# Antibody side chains against a Streptomyces DUF5133 protein

An arginine projects from a helix of our target, a DUF5133 domain-containing protein from Streptomyces. In the starting complex with an antibody Fv, it hydrogen-bonds to the backbone of CDR-H3 and lies against a leucine of that loop.

Target sequence: MLMANPATLRNLVKRYESLRSAHARLGTSESSRRLEDVSYTLCVTTGTRTVPDALAAAAARLGAVPSAGPLGTSAGPAEVQLTA

Starting Fv: VH: EVQLVESGGGLVQPGRSLRLSCTASGFTLSDHFMSWVRQAPGKGLEWVAEISGGIVFLHTEYAESVKGRFTISRDDSKSIVYLQMNSLRTEDTALYYCTRMIDPVLPGLDNEDDNKDVWGKGTTVTVSS VL: DIQMTQSPSSVSASVGDRVTITCRASQSIDSVLNWYQQKPGKAPKLLIYADSNLASGVPSRFSGSGSGTDFTLTISSLQPEDFASYFCQQVDLDSSTFGGGTKVEME

Backbone model:
């Protein structure tokens, strides 16, 4: 099981968010393919089988990494909401 | 047309607070990461803060020089990004730009303006006694 | 934190000259390196994104190259409108860092 560093994991989540939004707007085979590619990488990187599980794992890891810093004092990590 | 308009700058004393606003039009704010970048007079560019788009991660990042003093936030219903600046220092004197930077995963999917960087004209913050 | 060292800080050049600007990262970067042009009193404008890709509407005389720690912006034949300041930008997941800038001015 690979343990990705927080920076790599944050980048994957950011890429997933961008491609999900783009695919929702465009609905092309290319946007679908890129979304599928990043989704696969996210699942592999987090050791999960589905995107919702991958995002939950990412939120847990990213919350734990910044928990000691100033950003964690008022609200903790950015709010993560799993969507259907 | 896609547009960003900053406001809320001004002259303040060290230790005081200001809140900058960035009004976005021509695109859906929640689909994009948004940033603040500042430029001191006669100096280069300094990235200040970033806030995530989307509904999965509401995430913020800050330059080390402003961490703990500045807070970026957004109100999607008003299409506004905010920068709350507390405990201001003379070193914070700058022109503050709101920007939607290019997302490198998007070019090639869309031949539209959604894949261009967008900058406002900036709002000036002067911190001086 | 990744530091970006941009050089030179200024260059005097004539129309038609080849101009080369470099940025060096303090450690190898896996992230995106962008290049911007800024004219006085204006907001920056993206020229190159993700190391070597031309932004929309940017003339082909601009090119970006490099990887790891060393990155280069090249203007193959300087035009009058190219006298401006240029900045590299490293984009990491947790932060972004601009180089100190390079002013290209008329000789």
């Amino acid at each position: 099981m690979l343990m990705a560093n927080p920076a790599t994991l944050r980048n994957l989540v950011k890429r997933y968010e961008s491609l999900r939004s783009a695919h929702a707007r465009l609905g092309t085979s290319e946007s679908s393919r890129r979304l599928e590619d990043v989704s696969y990488t996210l699942c592999v990187t987090t050791g999960t089988r589905t995107v919702p599980d991958a995002l939950a794992a990412a939120a847990a890891r990213l919350g734990a990494v910044p928990s000691a810093g100033p950003l964690g004092t008022s609200a903790g990590p950015a709010e993560v909401q799993l969507t259907a | 047309e896609v547009q960003l308009v900053e406001s809320g700058g001004g002259l303040v004393q060290p230790g005081r607070s200001l809140r900058l606003s960035c009004t976005a039009s021509g695109f859906t704010l929640s689909d994009h990461f948004m940033s603040w970048v500042r430029q001191a007079p006669g100096k280069g560019l300094e990235w200040v803060a970033e806030i995530s788009g989307g509904i999965v991660f509401l995430h913020t990042e800050y330059a080390e020089s402003v961490k703990g003093r500045f807070t970026i936030s957004r109100d999607d219903s008003k299409s506004i990004v905010y920068l709350q600046m507390n405990s201001l220092r003379t070193e914070d004197t700058a022109l503050y730009y709101c920007t939607r930077m290019i997302d490198p995963v998007l070019p090639g999917l869309d031949n539209e303006d959604d894949n261009k960087d967008v900058w406002g004209k900036g709002t000036t913050v002067t911190v001086s006694s | 934190d990744i530091q970006m060292t941009q050089s030179p800080s200024s260059v005097s050049a004539s129309v038609g000259d080849r101009v080369t600007i470099t940025c060096r990262a303090s450690q190898s970067i896996d992230s995106v390196l962008n290049w911007y042009q800024q004219k006085p009193g204006k907001a920056p404008k993206l020229l190159i994104y993700a190391d070597s890709n031309l932004a929309s509407g940017v003339p082909s005389r601009f090119s970006g190259s490099g990887s790891g720690t060393d990155f280069t912006l090249t203007i193959s034949s300087l035009q009058p409108e190219d006298f401006a300041s240029y900045f590299c930008q490293q984009v990491d997941l947790d932060s972004s860092t601009f180089g100190g800038g390079t002013k290209v001015e008329m000789e």

All structures and outcomes here are computed predictions, plausible but untested by experiment. Numbering is sequential along each chain. Each variant is made from the incumbent, the best design so far, and compared with it.

## Heavy-chain I55N

Heavy-chain Ile55, in CDR-H2, grazes target Glu17, Arg20 and Gln81. Replacing it with asparagine has no net effect on predicted binding. Asn55 is similarly peripheral, and a shifted pose trades hydrogen bonds to target Glu17 for others, perhaps evenly. Isoleucine stays.

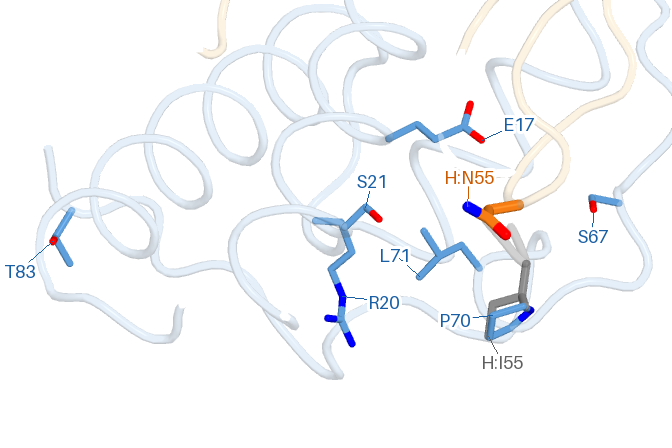
Heavy-chain I55N near target Glu17, Arg20 and Ser67, with the old side chain gray, the new one orange and target residues blue. Each close-up shows one of several predicted models, with close polar atoms joined by dashes; the discussion ignores those that don't recur across predictions.

## Light-chain L93V

Light-chain Leu93, in CDR-L3, rests against target Ala7, Thr8 and Asn11. The binder bearing L93V is predicted to perform like the incumbent. The shorter valine still reaches Ala7 and Asn11, suggesting that the Thr8 contact is dispensable. Leucine stays.

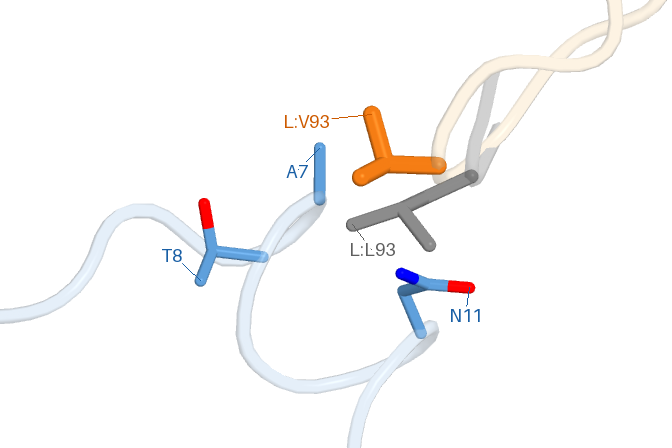
Light-chain L93V beside target Ala7, Thr8 and Asn11, with the old binder overlaid on the new pose.

## Heavy-chain G53N

Heavy-chain Gly53, in CDR-H2, only brushes target Glu17. Against the incumbent, the G53N variant is expected to bind tighter. The new amide hydrogen-bonds to the Glu17 backbone, and heavy-chain Ile55 and Val56 gain packing contacts, so the loop probably sits more snugly. G53N is carried forward.

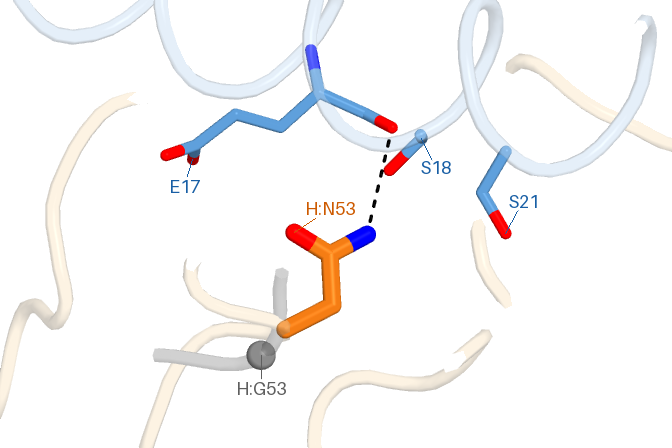
Heavy-chain G53N with target Glu17, Ser18 and Ser21.

## Heavy-chain I55L

Heavy-chain Ile55 now lies against target Arg20 and Ser21. I55L is worth a look, because merely moving a branch impairs predicted binding. Leucine keeps both partners, but heavy-chain Val56 loses target Val13 and heavy-chain Leu106 loses target Ser18. Shape may matter more now that position 55 is engaged. Isoleucine stays.

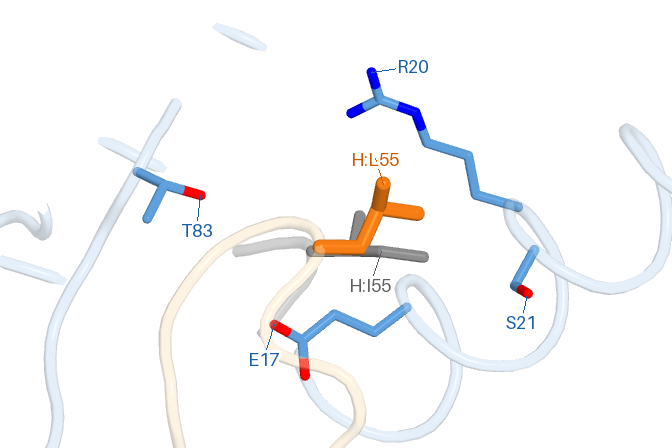
Heavy-chain I55L with target Glu17, Arg20 and Ser21.

## Heavy-chain P107I/D114I

In CDR-H3, the backbone of heavy-chain Pro107 hydrogen-bonds to target Arg34, while heavy-chain Asp114 forms a salt bridge with target Arg25. Checked in silico, P107I/D114I looks like an upgrade.

The pose shifts, Ile107 keeps the backbone bond, and Ile114 settles against target Ala22, Arg25 and Leu26. Covering this largely nonpolar patch may be worth more than a salt bridge, though neither replacement can be credited alone. Both are carried forward.

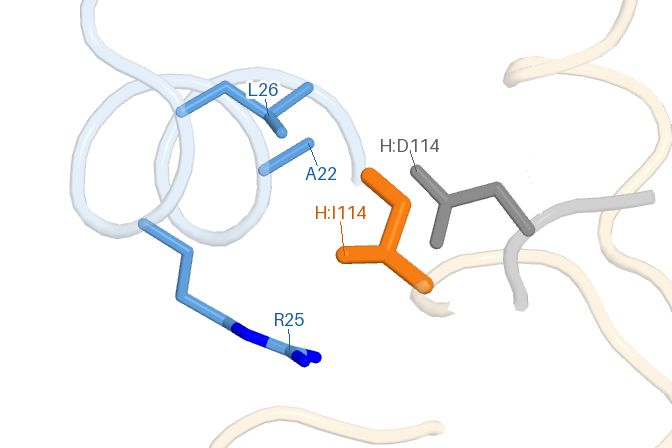
Heavy-chain D114I with target Ala22, Arg25 and Leu26.

## Heavy-chain L106A/I114E

Heavy-chain Leu106 covers target Ser18, Leu19 and Ala22, beside the patch under heavy-chain Ile114. As far as predicted binding goes, L106A/I114E is detrimental. Alanine hardly reaches the helix, and glutamate restores the bridge to target Arg25 at the expense of packing. Lost nonpolar contact at either position could be responsible. The incumbent stands.

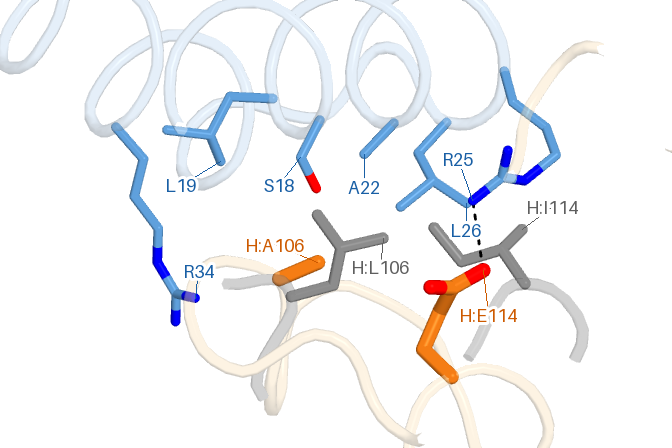
Heavy-chain L106A/I114E with target Ser18, Leu19, Ala22, Arg25 and Leu26.

## Heavy-chain G108A

Heavy-chain Gly108, which skims target Arg34, becomes alanine. What follows for modelled binding is no net change. The methyl adds little contact, and neighboring heavy-chain Ile107 and Leu109 lose their hold on Arg34 without evident cost. Glycine stays.

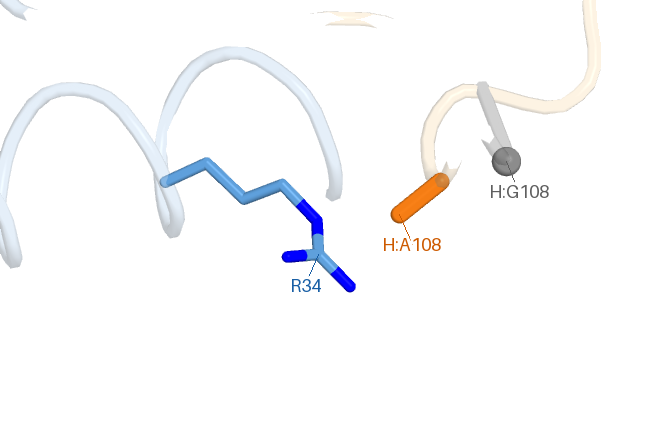
Heavy-chain G108A beside target Arg34.

## Heavy-chain L109Q

Heavy-chain Leu109 nestles among target Leu26, Glu30, Ser31 and Arg34. The binder bearing L109Q falls far below the incumbent in the predictions. Glutamine retains only glancing contact with Leu26 and Glu30, and the pose shifts. Although bordered by charges, this niche probably presents mostly carbon surface, a poor match for an amide. Leucine stays.

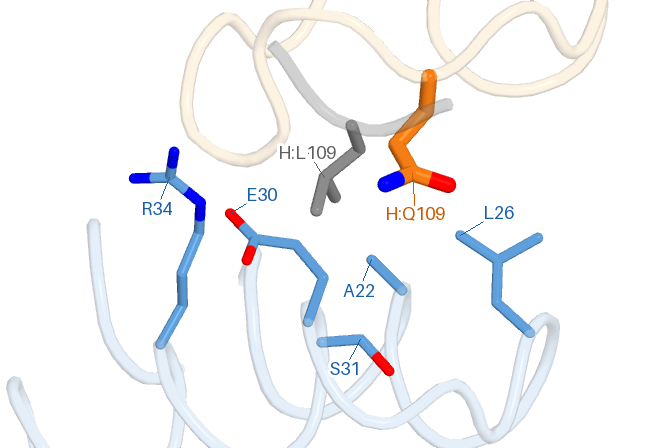
Heavy-chain L109Q among target Leu26, Glu30, Ser31 and Arg34.

## Heavy-chain G54L/L106Y

Heavy-chain Gly54 lightly contacts target Glu17 and Ser67, while heavy-chain Leu106 covers target Ser18, Leu19 and Ala22. Against the incumbent, G54L/L106Y is expected to bind far more weakly. Leu54 reaches target Glu17 and Arg20, but Tyr106 finds no stable partner and heavy-chain Asn53 loses its hydrogen bond. Extra bulk in either loop may force the accompanying shift in pose. Neither replacement is kept.

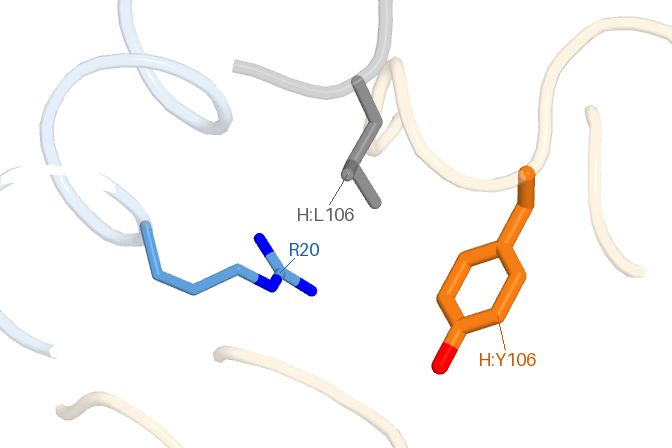
Heavy-chain L106Y and target Arg20, with the old binder overlaid on the new pose.

## Heavy-chain L58E

Heavy-chain Leu58, in CDR-H2, has no consistent contact with the target. L58E is instructive because it adds a charge without moving predicted binding. Glutamate just grazes target Ser67 and presumably remains in water. The incumbent stands.

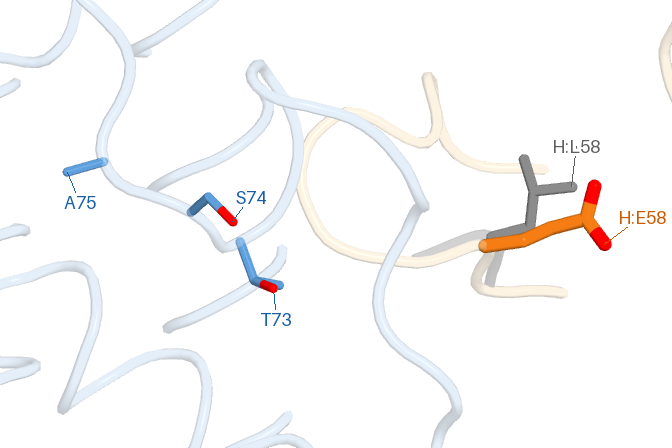
Heavy-chain L58E with target Thr73, Ser74 and Ala75.

## Heavy-chain G54N/D103N

Heavy-chain Gly54 sits loosely by target Glu17 and Ser67, and heavy-chain Asp103, in CDR-H3, hydrogen-bonds to target Ser18. In silico, G54N/D103N looks like a severe downgrade. The antibody adopts a different pose, with neither asparagine reliably engaged. The cause could be the loss of glycine's compactness and flexibility, of the charged hydrogen-bond acceptor, or both. Neither replacement is kept.

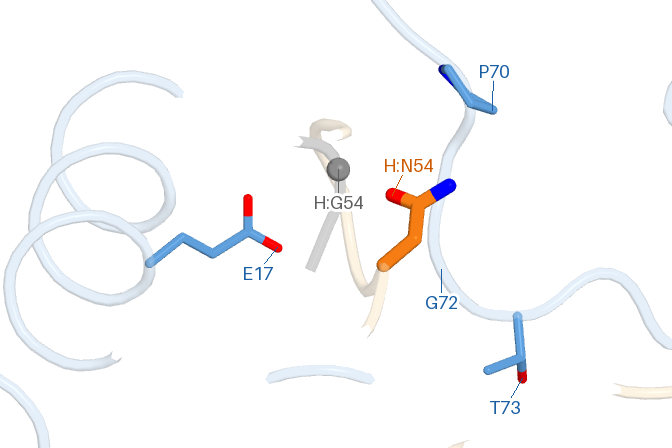
Heavy-chain G54N with target Glu17, Pro70, Gly72 and Thr73.

## Heavy-chain F57A/D103Y

Heavy-chain Phe57, in CDR-H2, lies against target Val13, Ala59, Leu62 and Ala64, and its backbone bonds to target Glu17. Heavy-chain Asp103 bonds to target Ser18. For predicted binding, F57A/D103Y is harmful. Alanine leaves the hydrophobic patch uncovered and tyrosine gives up the Ser18 bond, so either loss might explain the decline. The incumbent stands.

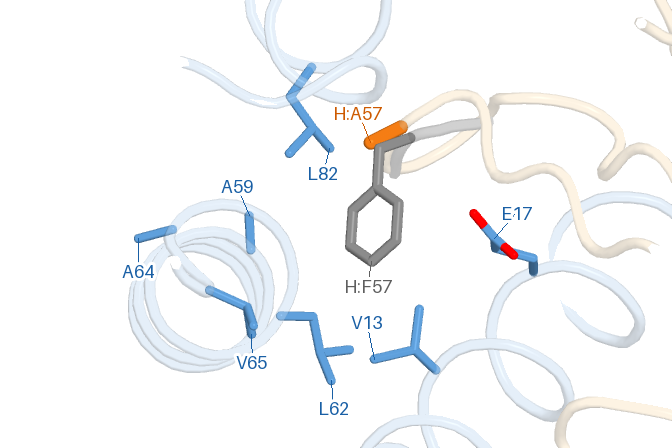
Heavy-chain F57A with target Val13, Glu17, Ala59, Leu62 and Ala64.

## Heavy-chain L109W

Heavy-chain Leu109, held among target Leu26, Glu30, Ser31 and Arg34, becomes tryptophan. What follows is an impairment of computed binding. The indole stays in contact, exchanging target Glu30 for Ala22. The penalty is smaller than with glutamine, suggesting that the niche prefers a hydrophobe, ideally of leucine's size. Leucine stays.

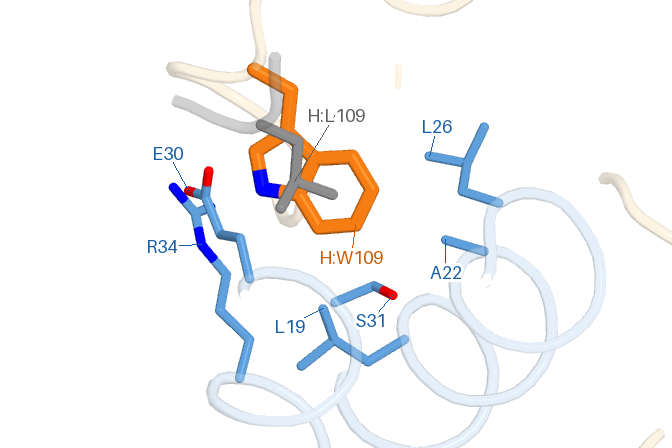
Heavy-chain L109W among target Ala22, Leu26, Glu30, Ser31 and Arg34.

## Heavy-chain F33N

Heavy-chain Phe33, in CDR-H1, leans on target Lys14 and Glu17. The binder bearing F33N is predicted to outperform the incumbent.

Asn33 itself scarcely meets target Ser18. As the pose shifts, heavy-chain Asp31 gains a backbone hydrogen bond to target Arg25, heavy-chain Ile55 meets target Glu17, and light-chain Leu93 meets target Arg15. However, heavy-chain Asn53 loses its bond to Glu17. Removing the ring may let the loops settle better, but the contacts offer no clear explanation. F33N is carried forward.

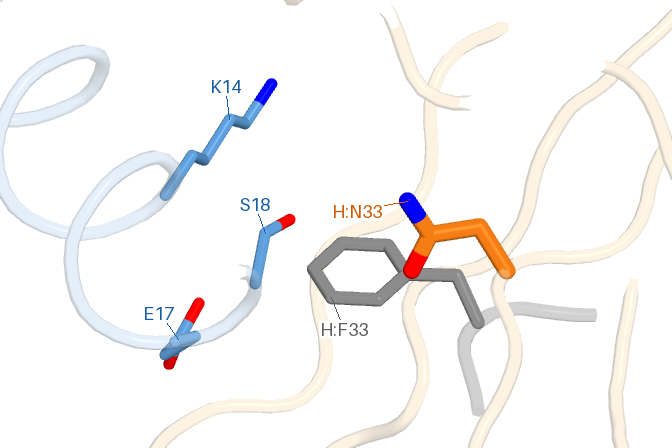
Heavy-chain F33N with target Lys14, Glu17 and Ser18.

## Heavy-chain N53D/L106F

Heavy-chain Asn53 now only brushes target Glu17 and Ser21, while heavy-chain Leu106 still covers target Ser18, Leu19 and Ala22. Against the incumbent, N53D/L106F is predicted to bind far more weakly. Its placement is too uncertain for contacts to be read. Repulsion from Glu17 and crowding by the ring are both conjectures. Neither replacement is kept.

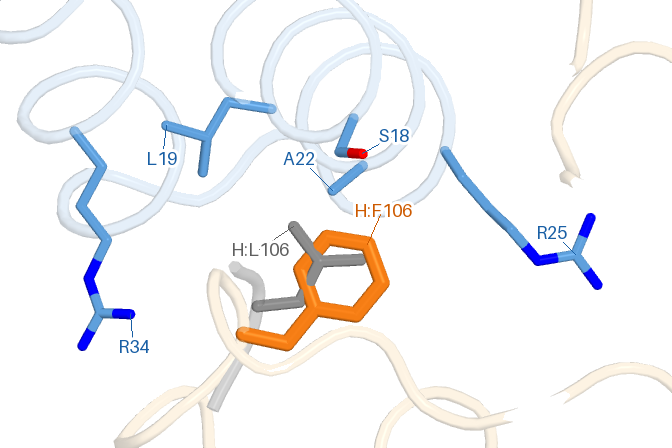
Heavy-chain L106F with target Ser18, Leu19 and Ala22.

## What this target wants from a binder

The best design overall carries heavy-chain F33N/G53N/P107I/D114I. It is predicted to bind far better than the start, with moderate confidence in the modelled interface.

Final Fv: VH: EVQLVESGGGLVQPGRSLRLSCTASGFTLSDHNMSWVRQAPGKGLEWVAEISNGIVFLHTEYAESVKGRFTISRDDSKSIVYLQMNSLRTEDTALYYCTRMIDPVLIGLDNEDINKDVWGKGTTVTVSS VL: DIQMTQSPSSVSASVGDRVTITCRASQSIDSVLNWYQQKPGKAPKLLIYADSNLASGVPSRFSGSGSGTDFTLTISSLQPEDFASYFCQQVDLDSSTFGGGTKVEME

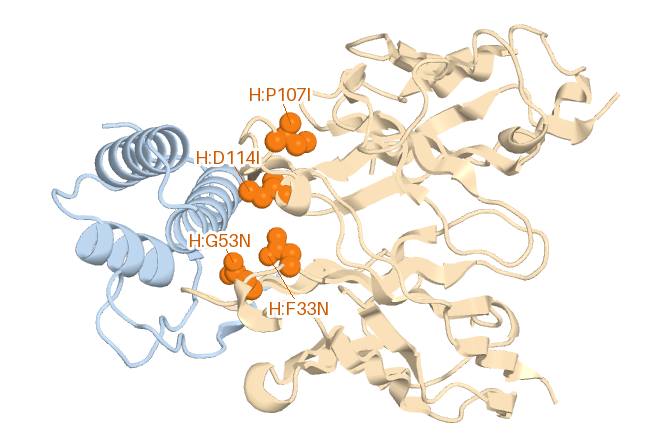
The final complex, with the target pale blue, the binder pale orange and side chains that differ from the start as orange spheres.

The predictions favor medium-sized aliphatic side chains along the target's helices: heavy-chain Leu106 over target Leu19 and Ala22, heavy-chain Leu109 beside target Ser31 and Arg34, and heavy-chain Ile114 on target Leu26. In CDR-H2, they favor heavy-chain Ile55 by target Arg20 and the aromatic heavy-chain Phe57 over target Val13 and Ala59. Of these positions, only 55 and 109 are tested alone.

Acidic residues supply polar links: heavy-chain Asp103 with target Ser18, heavy-chain Glu61 with target Lys14, and light-chain Asp94 with target Arg10, although the last two pairs are never varied. Asparagine is favored at heavy-chain 33 and 53, even though neither makes much direct contact in the end.

On the heavy chain, the predictions argue against glutamine or tryptophan at 109 and leucine at 55. More tentatively, because the evidence comes from paired replacements, they discourage shrinking or enlarging Leu106, adding a side chain to Gly54, removing the Phe57 ring, replacing Asp103, or placing an acid at 53 or 114.